# Mutations in a nanobody designed against Arginase-1

Target, Arginase-1: MCPLSFRVTAGDKQLDTVPVQQKESGDSMSSKPKSIGIIGAPFSKGQPRGGVEKGPAALRSAGLVEKLKETEYDVKDYGDLAFADVPNDCSFQIVKNPRSVGKADEQLAGVVAEVQKSGRVSVVLGGDHSYIIKTLGIKYFSMTEVDKLGIGKVMEETFSYLLGRKKRPIHLSFDVDGLDPAFTPATGTPVLGGLSYREGLYITEEIYKTGLLSGLDIMEVNPALGKTPEEVARTVNTAVALTLSCFGTAREGNHKPGVDYLNPPK

Starting nanobody, numbered sequentially along the chain: EVQLVESGGGLVQAGGSLRLFCAASGFTAGYDFKAWLRQAPGKRREWVALILSDELTLYADSVKDRFTISRDNAKNTVSLQMNSLKPEDTAIYFCARITLPGNSLWGQGTQVTVSS

Folding the sequences together gives this model.
């Protein structure tokens, strides 16, 4: 069971870090525009099969950057990281190319820190999760709690636990392997009975509503593992939708973000 | 109305080459995925190649290293270069725009016949 947690990092210690612009009620009173920094991390060396390194390119080809620019956010694309090959890097039984993985973690952490220091929410378009999980902290929602409580109560309890009465930066790491393969079939380790599409969007919408998102990782999109073009498109478009939802894009046919129609103001 | 029109099919000897073209009209080019599929006589339609970007292309195992998909975003066209053709490549080839399930758009197809 993997409870939701937040890690605020500067190097290898858990520290308060980097000012992050937050979306709050009364956005017209903000003195700075909300900002996003996009970083491609096309890593595949932590997995037994290649192709996940193409995840960032697939997300860009689906128009992710342009669609984010259609929001109220100022978007800067920092491009994809280029990682030096380590000659004769050996496979370890579980993690391939362990020296290359360690070096990639250092490069990624540095770029994320620069993006966040510039006042931008970092959006990492991942390859495999082995690099990002080690560097940026992990959030997986427990399916046991989803089965018992429903995603609404799970998210409520998660925020209560992690934030309590304080506002702290939130980092969301979303591995598309966690969704049912009906929605994200082009992934390396699909799990039948994973999160539904609606549950995935609920999570990202609730993260957006906090106004505390400081970093987002979208991981494990692998175009090479789709059995048909439709499977590839479905996986990529689902990951794009989750990303846009983190930044306030409403579902078609849903209520406008920021309006509580169940509890309207009087 | 949205239309996809394939061209460039024909008869070719085994080992030869052929280039197919697909022109799209009647919609704004967007962030959609384009593909080539084929249907041989008596068989169901199968995918051949998919292009997500100039740098990101995917191929069915049966055509990998022999076929190359490319596109011209400014003209909203897609092409398929087919090299080292085999008799089993004989099929009607369709250009397709791939979207969410149930929204794929296909052309009328172009015949490719590879003689032994």
């Amino acid at each position: 069971m993997c409870p939701l947690s937040f890690r605020v990092t500067a190097g290898d210690k858990q520290l308060d870090t980097v000012p992050v612009q937050q979306k709050e009620s009364g956005d017209s009173m903000s003195s700075k525009p909300k900002s996003i920094g996009i970083i491609g991390a096309p890593f595949s060396k932590g997995q037994p099969r290649g192709g996940v390194e193409k995840g960032p390119a697939a997300l860009r080809s689906a128009g992710l950057v342009e669609k984010l620019k259609e929001t109220e956010y100022d978007v800067k694309d920092y491009g994809d990281l280029a990682f030096a090959d380590v000659p004769n890097d050996c496979s370890f039984q579980i993690v391939k190319n362990p020296r290359s993985v360690g070096k990639a973690d250092e490069q990624l952490a540095g770029v994320v820190a620069e993006v966040q220091k510039s006042g931008r929410v970092s959006v990492v378009l991942g390859g495999d999760h082995s690099y990002i999980i080690k560097t940026l902290g992990i959030k997986y929602f427990s399916m046991t709690e989803v089965d018992k409580l429903g995603i609404g109560k799970v998210m409520e309890e998660t925020f209560s636990y992690l934030l309590g009465r304080k506002k702290r930066p939130i980092h969301l790491s979303f591995d598309v392997d966690g969704l049912d393969p009906a929605f994200t079939p082009a992934t390396g380790t699909p799990v039948l009975g994973g999160l539904s599409y609606r549950e995935g969007l609920y999570i990202t919408e609730e993260i957006y509503k906090t106004g505390l998102l400081s970093g987002l990782d979208i991981m494990e999109v692998n175009p090479a593992l789709g059995k048909t073009p439709e499977e590839v498109a479905r996986t990529v478009n689902t990951a794009v939708a989750l990303t846009l939802s983190c930044f306030g894009t409403a579902r078609e046919g849903n209520h406008k973000p920021g309006v509580d129609y169940l509890n309207p103001p009087k | 109305e949205v239309q996809l029109v394939e061209s460039g099919g024909g008869l070719v000897q085994a080992g030869g080459s052929l280039r197919l073209f697909c022109a799209a009209s009647g919609f704004t080019a967007g962030y959609d995925f384009k593909a080539w599929l084929r249907q041989a006589p008596g068989k169901r339609r199968e995918w051949v190649a998919l292009i997500l970007s100039d740098e990101l292309t995917l191929y069915a195992d049966s055509v990998k290293d022999r076929f190359t998909i490319s596109r011209d975003n400014a003209k909203n066209t897609v092409s398929l270069q087919m090299n080292s053709l085999k008799p089993e490549d004989t099929a009607i080839y369709f250009c397709a725009r791939i979207t969410l399930p149930g929204n794929s758009l296909w052309g009328q197809g172009t015949q490719v016949t590879v003689s032994s």

All structures and effects on binding described here were computed, and none was measured in an experiment.

## Round 1: Phe33Trp

Phe33Trp, in CDR1, was predicted to be beneficial and was carried forward. Phenylalanine had rested against Ala62, Ala233 and Val236 of the target. Tryptophan kept Ala233 and Val236 but exchanged Ala62 for Val232. Its larger ring probably covered these small, nonpolar helical residues more fully.

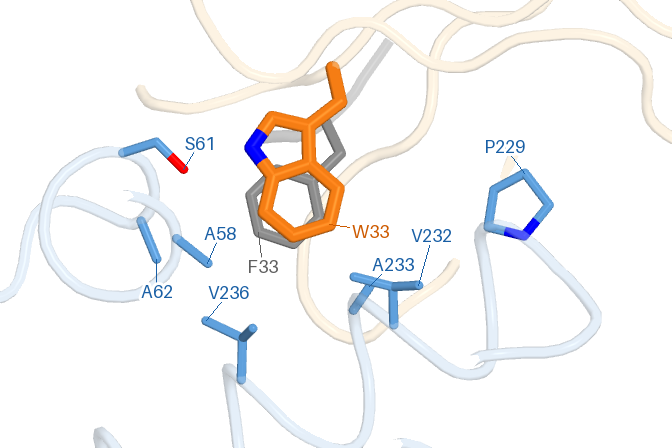
Phe33Trp, with the old side chain in gray, the new one in orange, and target residues including Ala62, Val232, Ala233 and Val236 in blue. The close-ups each come from a single predicted structure, whose polar contacts are dashed; the text counts only contacts that most of the models share.

## Round 2: Trp33Arg + Leu52Trp + Leu56Met

Trp33Arg + Leu52Trp + Leu56Met had a strongly negative predicted effect and was discarded. Trp33 had covered the target's Val232, Ala233 and Val236, while in CDR2 Leu52 met target Ala58 and Leu56 met target Lys54, Ala57 and Ala58. The variant could not be placed reliably. A charge on a nonpolar patch or crowding at position 52 could be responsible, but the mutations were not separated.

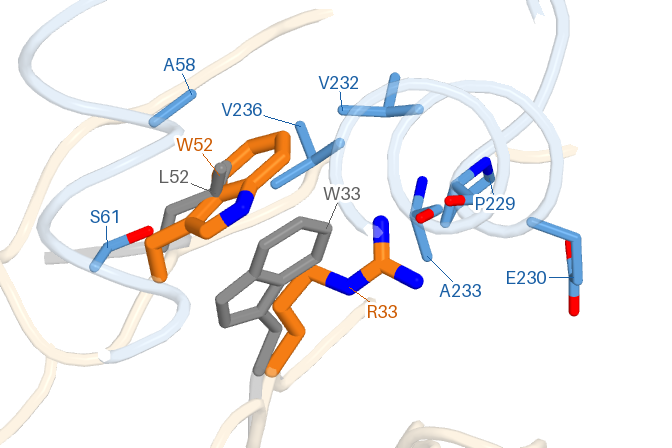
Trp33Arg and Leu52Trp, overlaid on the earlier design's pose, near target Ala58, Ser61, Val232 and Val236.

## Round 3: Leu50Tyr + Leu56Met + Leu58Met

The modelled interaction became much weaker with the CDR2 mutations Leu50Tyr + Leu56Met + Leu58Met, so the leucines stayed. Tyr50 still touched target Pro229 and Val232. Met56 kept target Ala58 but left Lys54 and Ala57 for Pro223, which Met58 gave up while retaining Ala224. The binder's Leu52 also shifted from target Ala58 to Ser61 and Ala62, and its Ser53 gained a hydrogen bond to Ser61. The rearranged loop apparently fitted less well despite that bond.

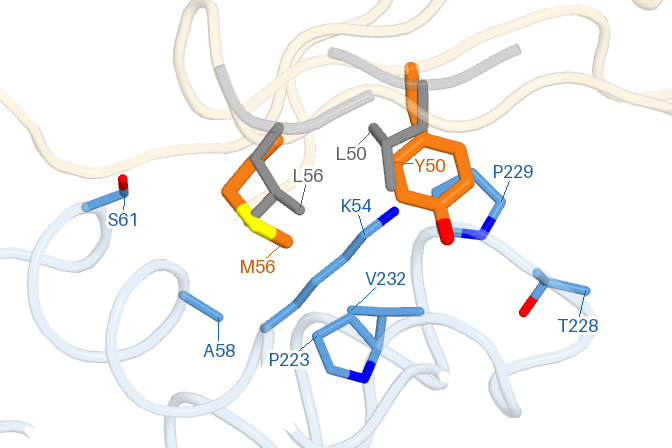
Leu56Met and Leu50Tyr with target Lys54, Ala58, Pro223, Pro229 and Val232.

## Round 4: Trp33Tyr + Asp54Lys + Glu55Asp

Trp33Tyr + Asp54Lys + Glu55Asp was predicted to be highly deleterious and was not kept. Tyr33 touched target Ala62 and Ala233 and hydrogen-bonded to Asn237, but lost tryptophan's contacts with Val232 and Val236. Binder Ser53 again bonded to target Ser61. CDR2 positions 54 and 55 made no lasting contact before or after. Lost packing on the valines is a plausible cause, although the charge reversal at position 54 may also have mattered.

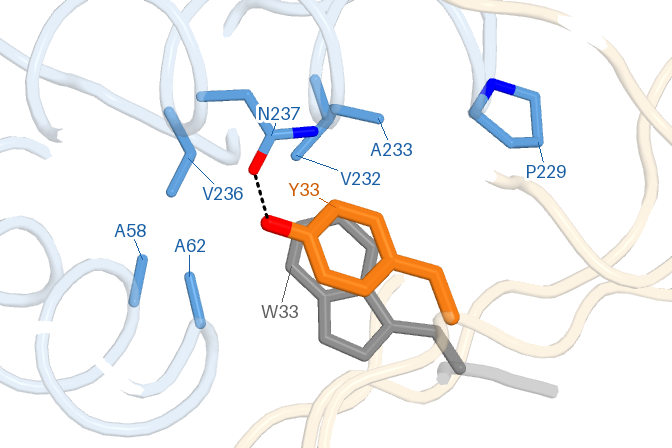
Trp33Tyr with target Ala62, Val232, Ala233, Val236 and Asn237.

## Round 5: Tyr31Asp + Ile98Glu + Gly102Ile

Tyr31Asp + Ile98Glu + Gly102Ile was predicted to destabilize the complex severely and was dropped. Tyr31 in CDR1 had lain against target Ala62, Gly63 and Glu66. In CDR3, Ile98 had met target Pro229, and Gly102 had grazed Glu230 and Ala233. No dependable binding geometry emerged for the variant. The new carboxylates may have been repelled by the target's Glu66 and Glu230, besides removing nonpolar surface.

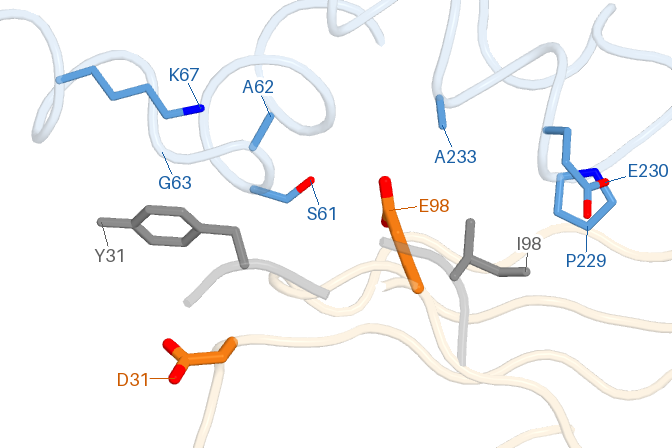
Ile98Glu and Tyr31Asp, overlaid on the earlier design's pose, near target Ala62, Gly63, Pro229 and Glu230.

## Round 6: Leu100Tyr

The predicted effect of Leu100Tyr, in CDR3, was positive, and it joined Trp33 in the best design so far. Leucine had only brushed target Ala233, whereas tyrosine settled against Ala233 and Arg234. A flat ring can lie along an arginine side chain, which may explain the gain. Elsewhere, binder Trp33 acquired a hydrogen bond to the backbone of target Ser61, and binder Tyr31 lost touch with Gly63 and Glu66.

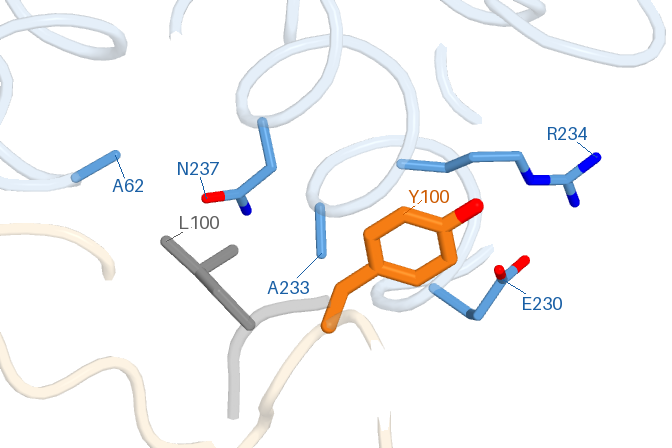
Leu100Tyr with target Glu230, Ala233, Arg234 and Asn237.

## Round 7: Ala29Ser

Ala29Ser was predicted to be neutral and was not adopted in this round. Neither side chain at this CDR1 position engaged the target consistently, which probably explains the tolerance. The binder's framework residue Trp47 lost its packing against target Lys227 at no evident cost.

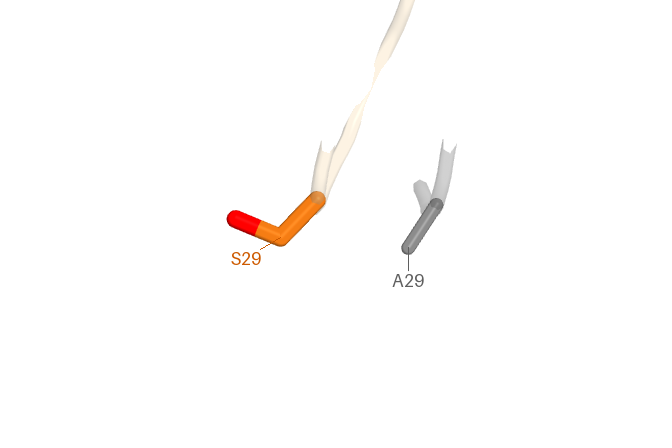
Ala29Ser, with no target residue near enough to be drawn.

## Round 8: Ile98Ser

Ile98Ser was predicted to be very harmful, and isoleucine was retained. It had pressed against the ring of target Pro229, and with serine the nanobody's position on the target became uncertain. A small polar residue presumably could not replace this hydrophobic contact, a reading also consistent with the glutamate in round 5.

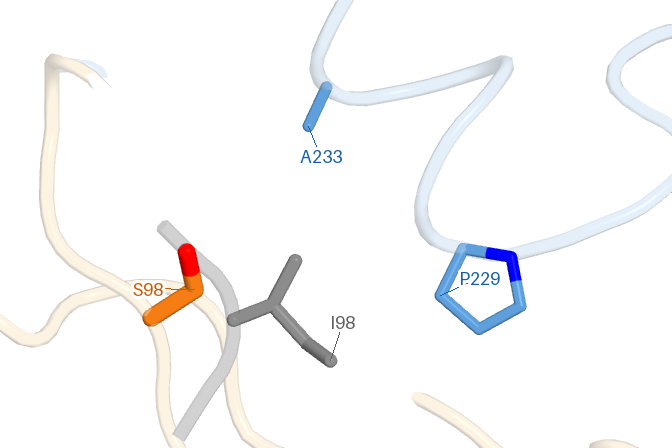
Ile98Ser, overlaid on the earlier design's pose, beside target Pro229 and Ala233.

## Round 9: Tyr31Ile

Tyr31Ile made the modelled interaction far weaker and was rejected. In the best design so far, Tyr31 leaned only on target Ala62, yet its replacement left no reliable arrangement of the complex. That modest contact does not explain so large a loss, though a β-branched side chain may be a poor substitute for a flat ring.

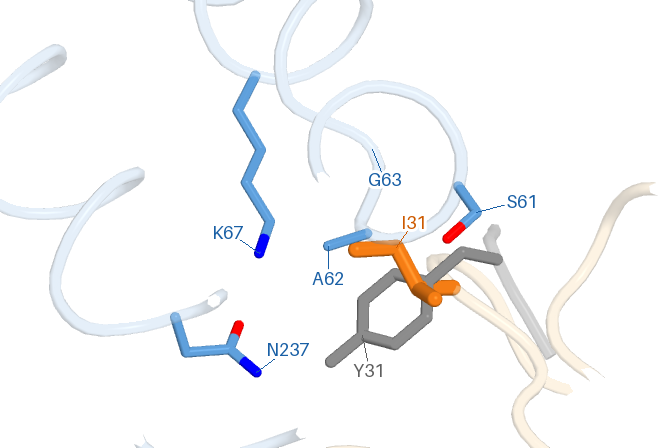
Tyr31Ile, overlaid on the earlier design's pose, near target Ser61, Ala62 and Gly63.

## Round 10: Tyr31Leu

For Tyr31Leu, the predicted effect was strongly negative, and tyrosine stayed. The model again failed to settle on a binding mode once the ring beside target Ala62 was gone. Because leucine is hydrophobic without being β-branched, the missing tyrosine seemed a likelier cause than branching.

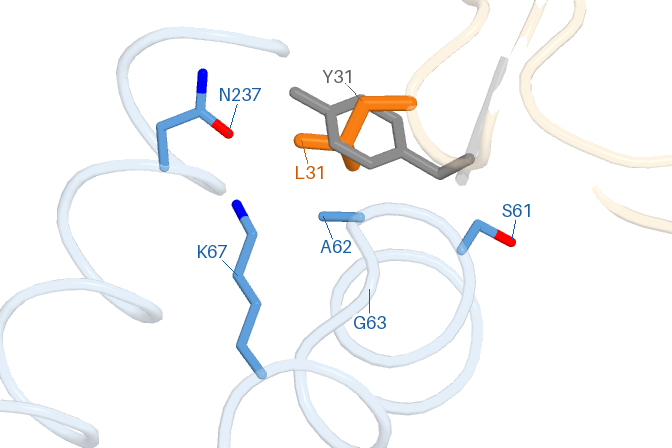
Tyr31Leu with target Ser61, Ala62, Gly63 and Lys67.

## Round 11: Leu52Gln

Leu52Gln was predicted to destabilize the complex greatly and was discarded. Leucine had covered target Ala58, while the glutamine variant could not be positioned with confidence. An alanine methyl group offers an amide no hydrogen-bonding partner, so this site probably favors a nonpolar side chain.

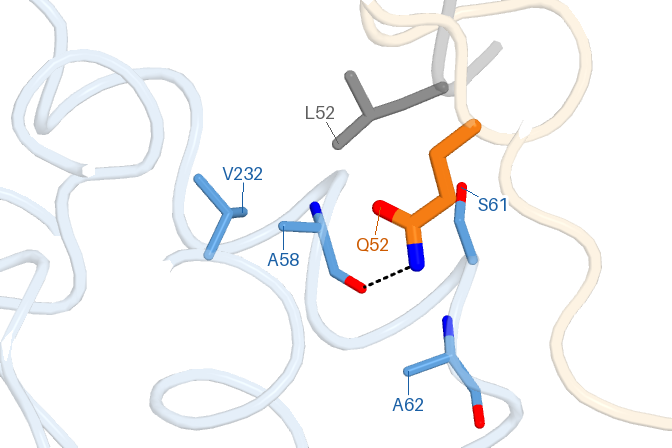
Leu52Gln with target Ala58, Ser61, Ala62 and Val232.

## Round 12: Tyr100Thr

With Tyr100Thr, the modelled interaction got much weaker, so Tyr100 remained. Threonine touched target Asn237 in place of Ala233 and Arg234, and the hydrogen bond from binder Trp33 to the backbone of target Ser61 disappeared. The short side chain seemingly could not span the helix surface that the ring had covered.

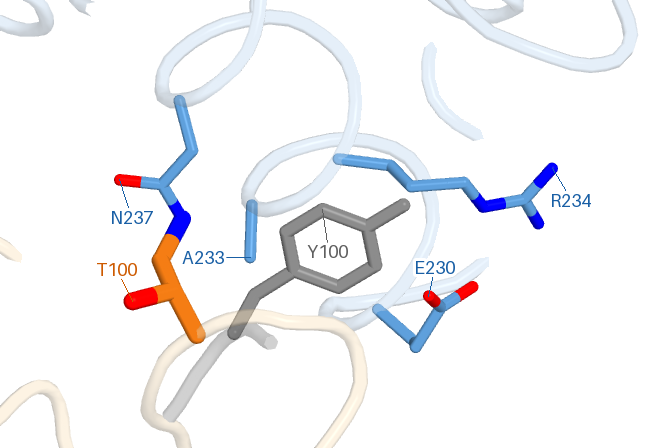
Tyr100Thr with target Glu230, Ala233, Arg234 and Asn237.

## Round 13: Tyr31His + Leu50Asn + Leu58Phe

Tyr31His + Leu50Asn + Leu58Phe was predicted to be strongly deleterious and was set aside. Previously, Tyr31 had contacted target Ala62, Leu50 had met Pro229 and Val232, and Leu58 had met Pro223, Ala224 and Val232. The variant gave no trustworthy structure of the complex. A polar asparagine facing proline and valine may have been costly, but any of the mutations could have contributed.

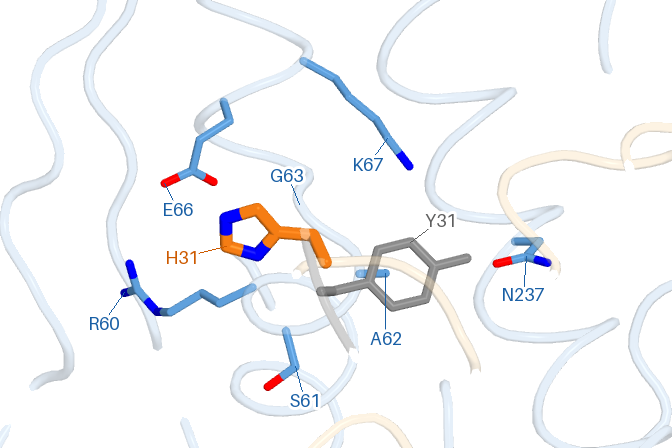
Tyr31His with target Ser61, Ala62, Gly63 and Glu66.

## Round 14: Ala29Ser + Trp33Phe + Ser104Pro

Ala29Ser + Trp33Phe + Ser104Pro was predicted to stabilize the complex, and all three mutations were carried forward. The restored Phe33 gave up tryptophan's hydrogen bonds to target Ser61 and its contact with Val232, and lay against Ser61, Ala62, Ala233 and Val236. Binder Tyr31 regained target Gly63 and Glu66, binder Ala35 met target Pro229, and binder Trp47 lost its packing against Lys227.

Neither position 29 nor position 104, in CDR3, had a persistent target contact before or after. Proline may have stiffened CDR3, but no mutation could be credited alone: Ala29Ser had been neutral by itself, and tryptophan had outperformed phenylalanine in the starting design. The preferred ring at position 33 may depend on its surroundings.

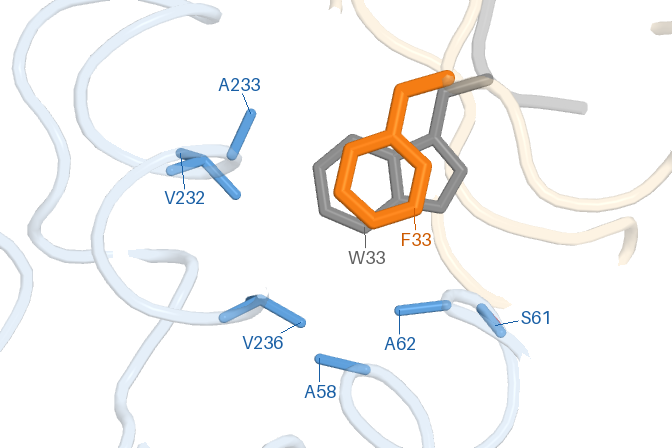
Trp33Phe with target Ser61, Ala62, Val232, Ala233 and Val236.

## Round 15: Tyr100Met

A large negative effect was predicted for Tyr100Met, which was not kept. Methionine reached target Ala233, Arg234 and Asn237 just as tyrosine did, so the contacts did not explain the loss. Together with the leucine and threonine results, it suggested a preference for tyrosine's broad, rigid ring.

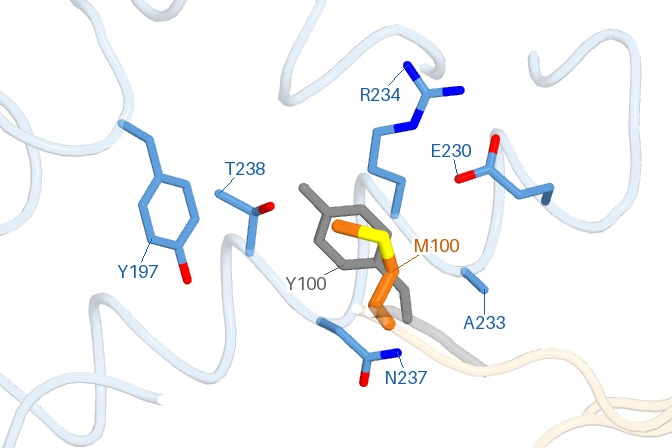
Tyr100Met with target Tyr197, Ala233, Arg234 and Asn237.

## Round 16: Gly30Ile

Gly30Ile, in CDR1, was predicted to be harmless but brought no gain, so glycine stayed. Glycine had no stable contact, and isoleucine only skimmed target Ser61. A hydrogen bond to Ser61 from the backbone of binder Leu52 gave way to one from binder Ser53, possibly an even exchange.

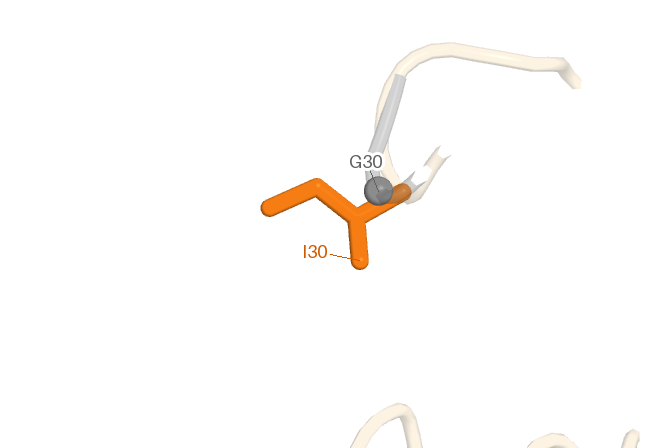
Gly30Ile, with no target residue within drawing range.

## Round 17: Asp54Glu

Asp54Glu left the modelled interaction essentially unchanged and was not adopted. Neither acid held a contact with the target, so lengthening this CDR2 side chain while preserving its charge probably mattered little.

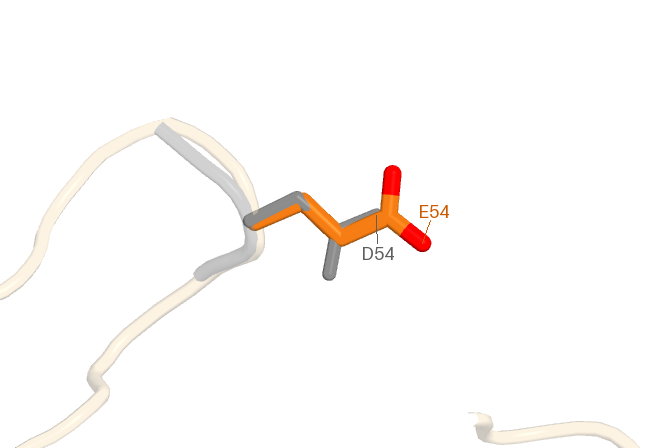
Asp54Glu, with no target residue close enough to appear.

## Final design

The best design overall came from round 14. It differed from the start by Ala29Ser + Leu100Tyr + Ser104Pro, and its modelled interaction was much stronger, with a confidently predicted interface.

Final nanobody: EVQLVESGGGLVQAGGSLRLFCAASGFTSGYDFKAWLRQAPGKRREWVALILSDELTLYADSVKDRFTISRDNAKNTVSLQMNSLKPEDTAIYFCARITYPGNPLWGQGTQVTVSS

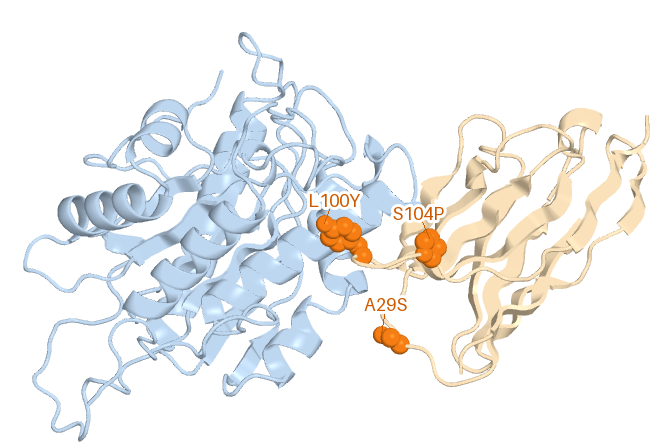
The final complex, with Arginase-1 in pale blue, the nanobody in pale orange and the side chains that differ from the start as orange spheres.

## What the predictions favor

The predictions favored a largely nonpolar binder surface with aromatic residues in CDR1 and CDR3. These were tyrosine at 31 against target Ala62, Gly63 and Glu66; phenylalanine or tryptophan at 33 over target Ala233 and Val236; and tyrosine at 100 along target Ala233, Arg234 and Asn237.

Aliphatic side chains were preferred at Ile98, on target Pro229, and at Leu52, on target Ala58. The binder's Leu50, Leu56 and Leu58 extended this surface, although they were changed only in combinations. Its Ala35 and Trp47, never mutated, also met Pro229, and Trp47 hydrogen-bonded to the backbone of target Lys227.

The predictions argued against polar replacements for binder Leu52 or Ile98, nonaromatic replacements for Tyr31 or Tyr100, and relying on new hydrogen bonds to offset disturbed packing. Binder positions 29, 30 and 54, which had little or no target contact, tolerated the single mutations tried.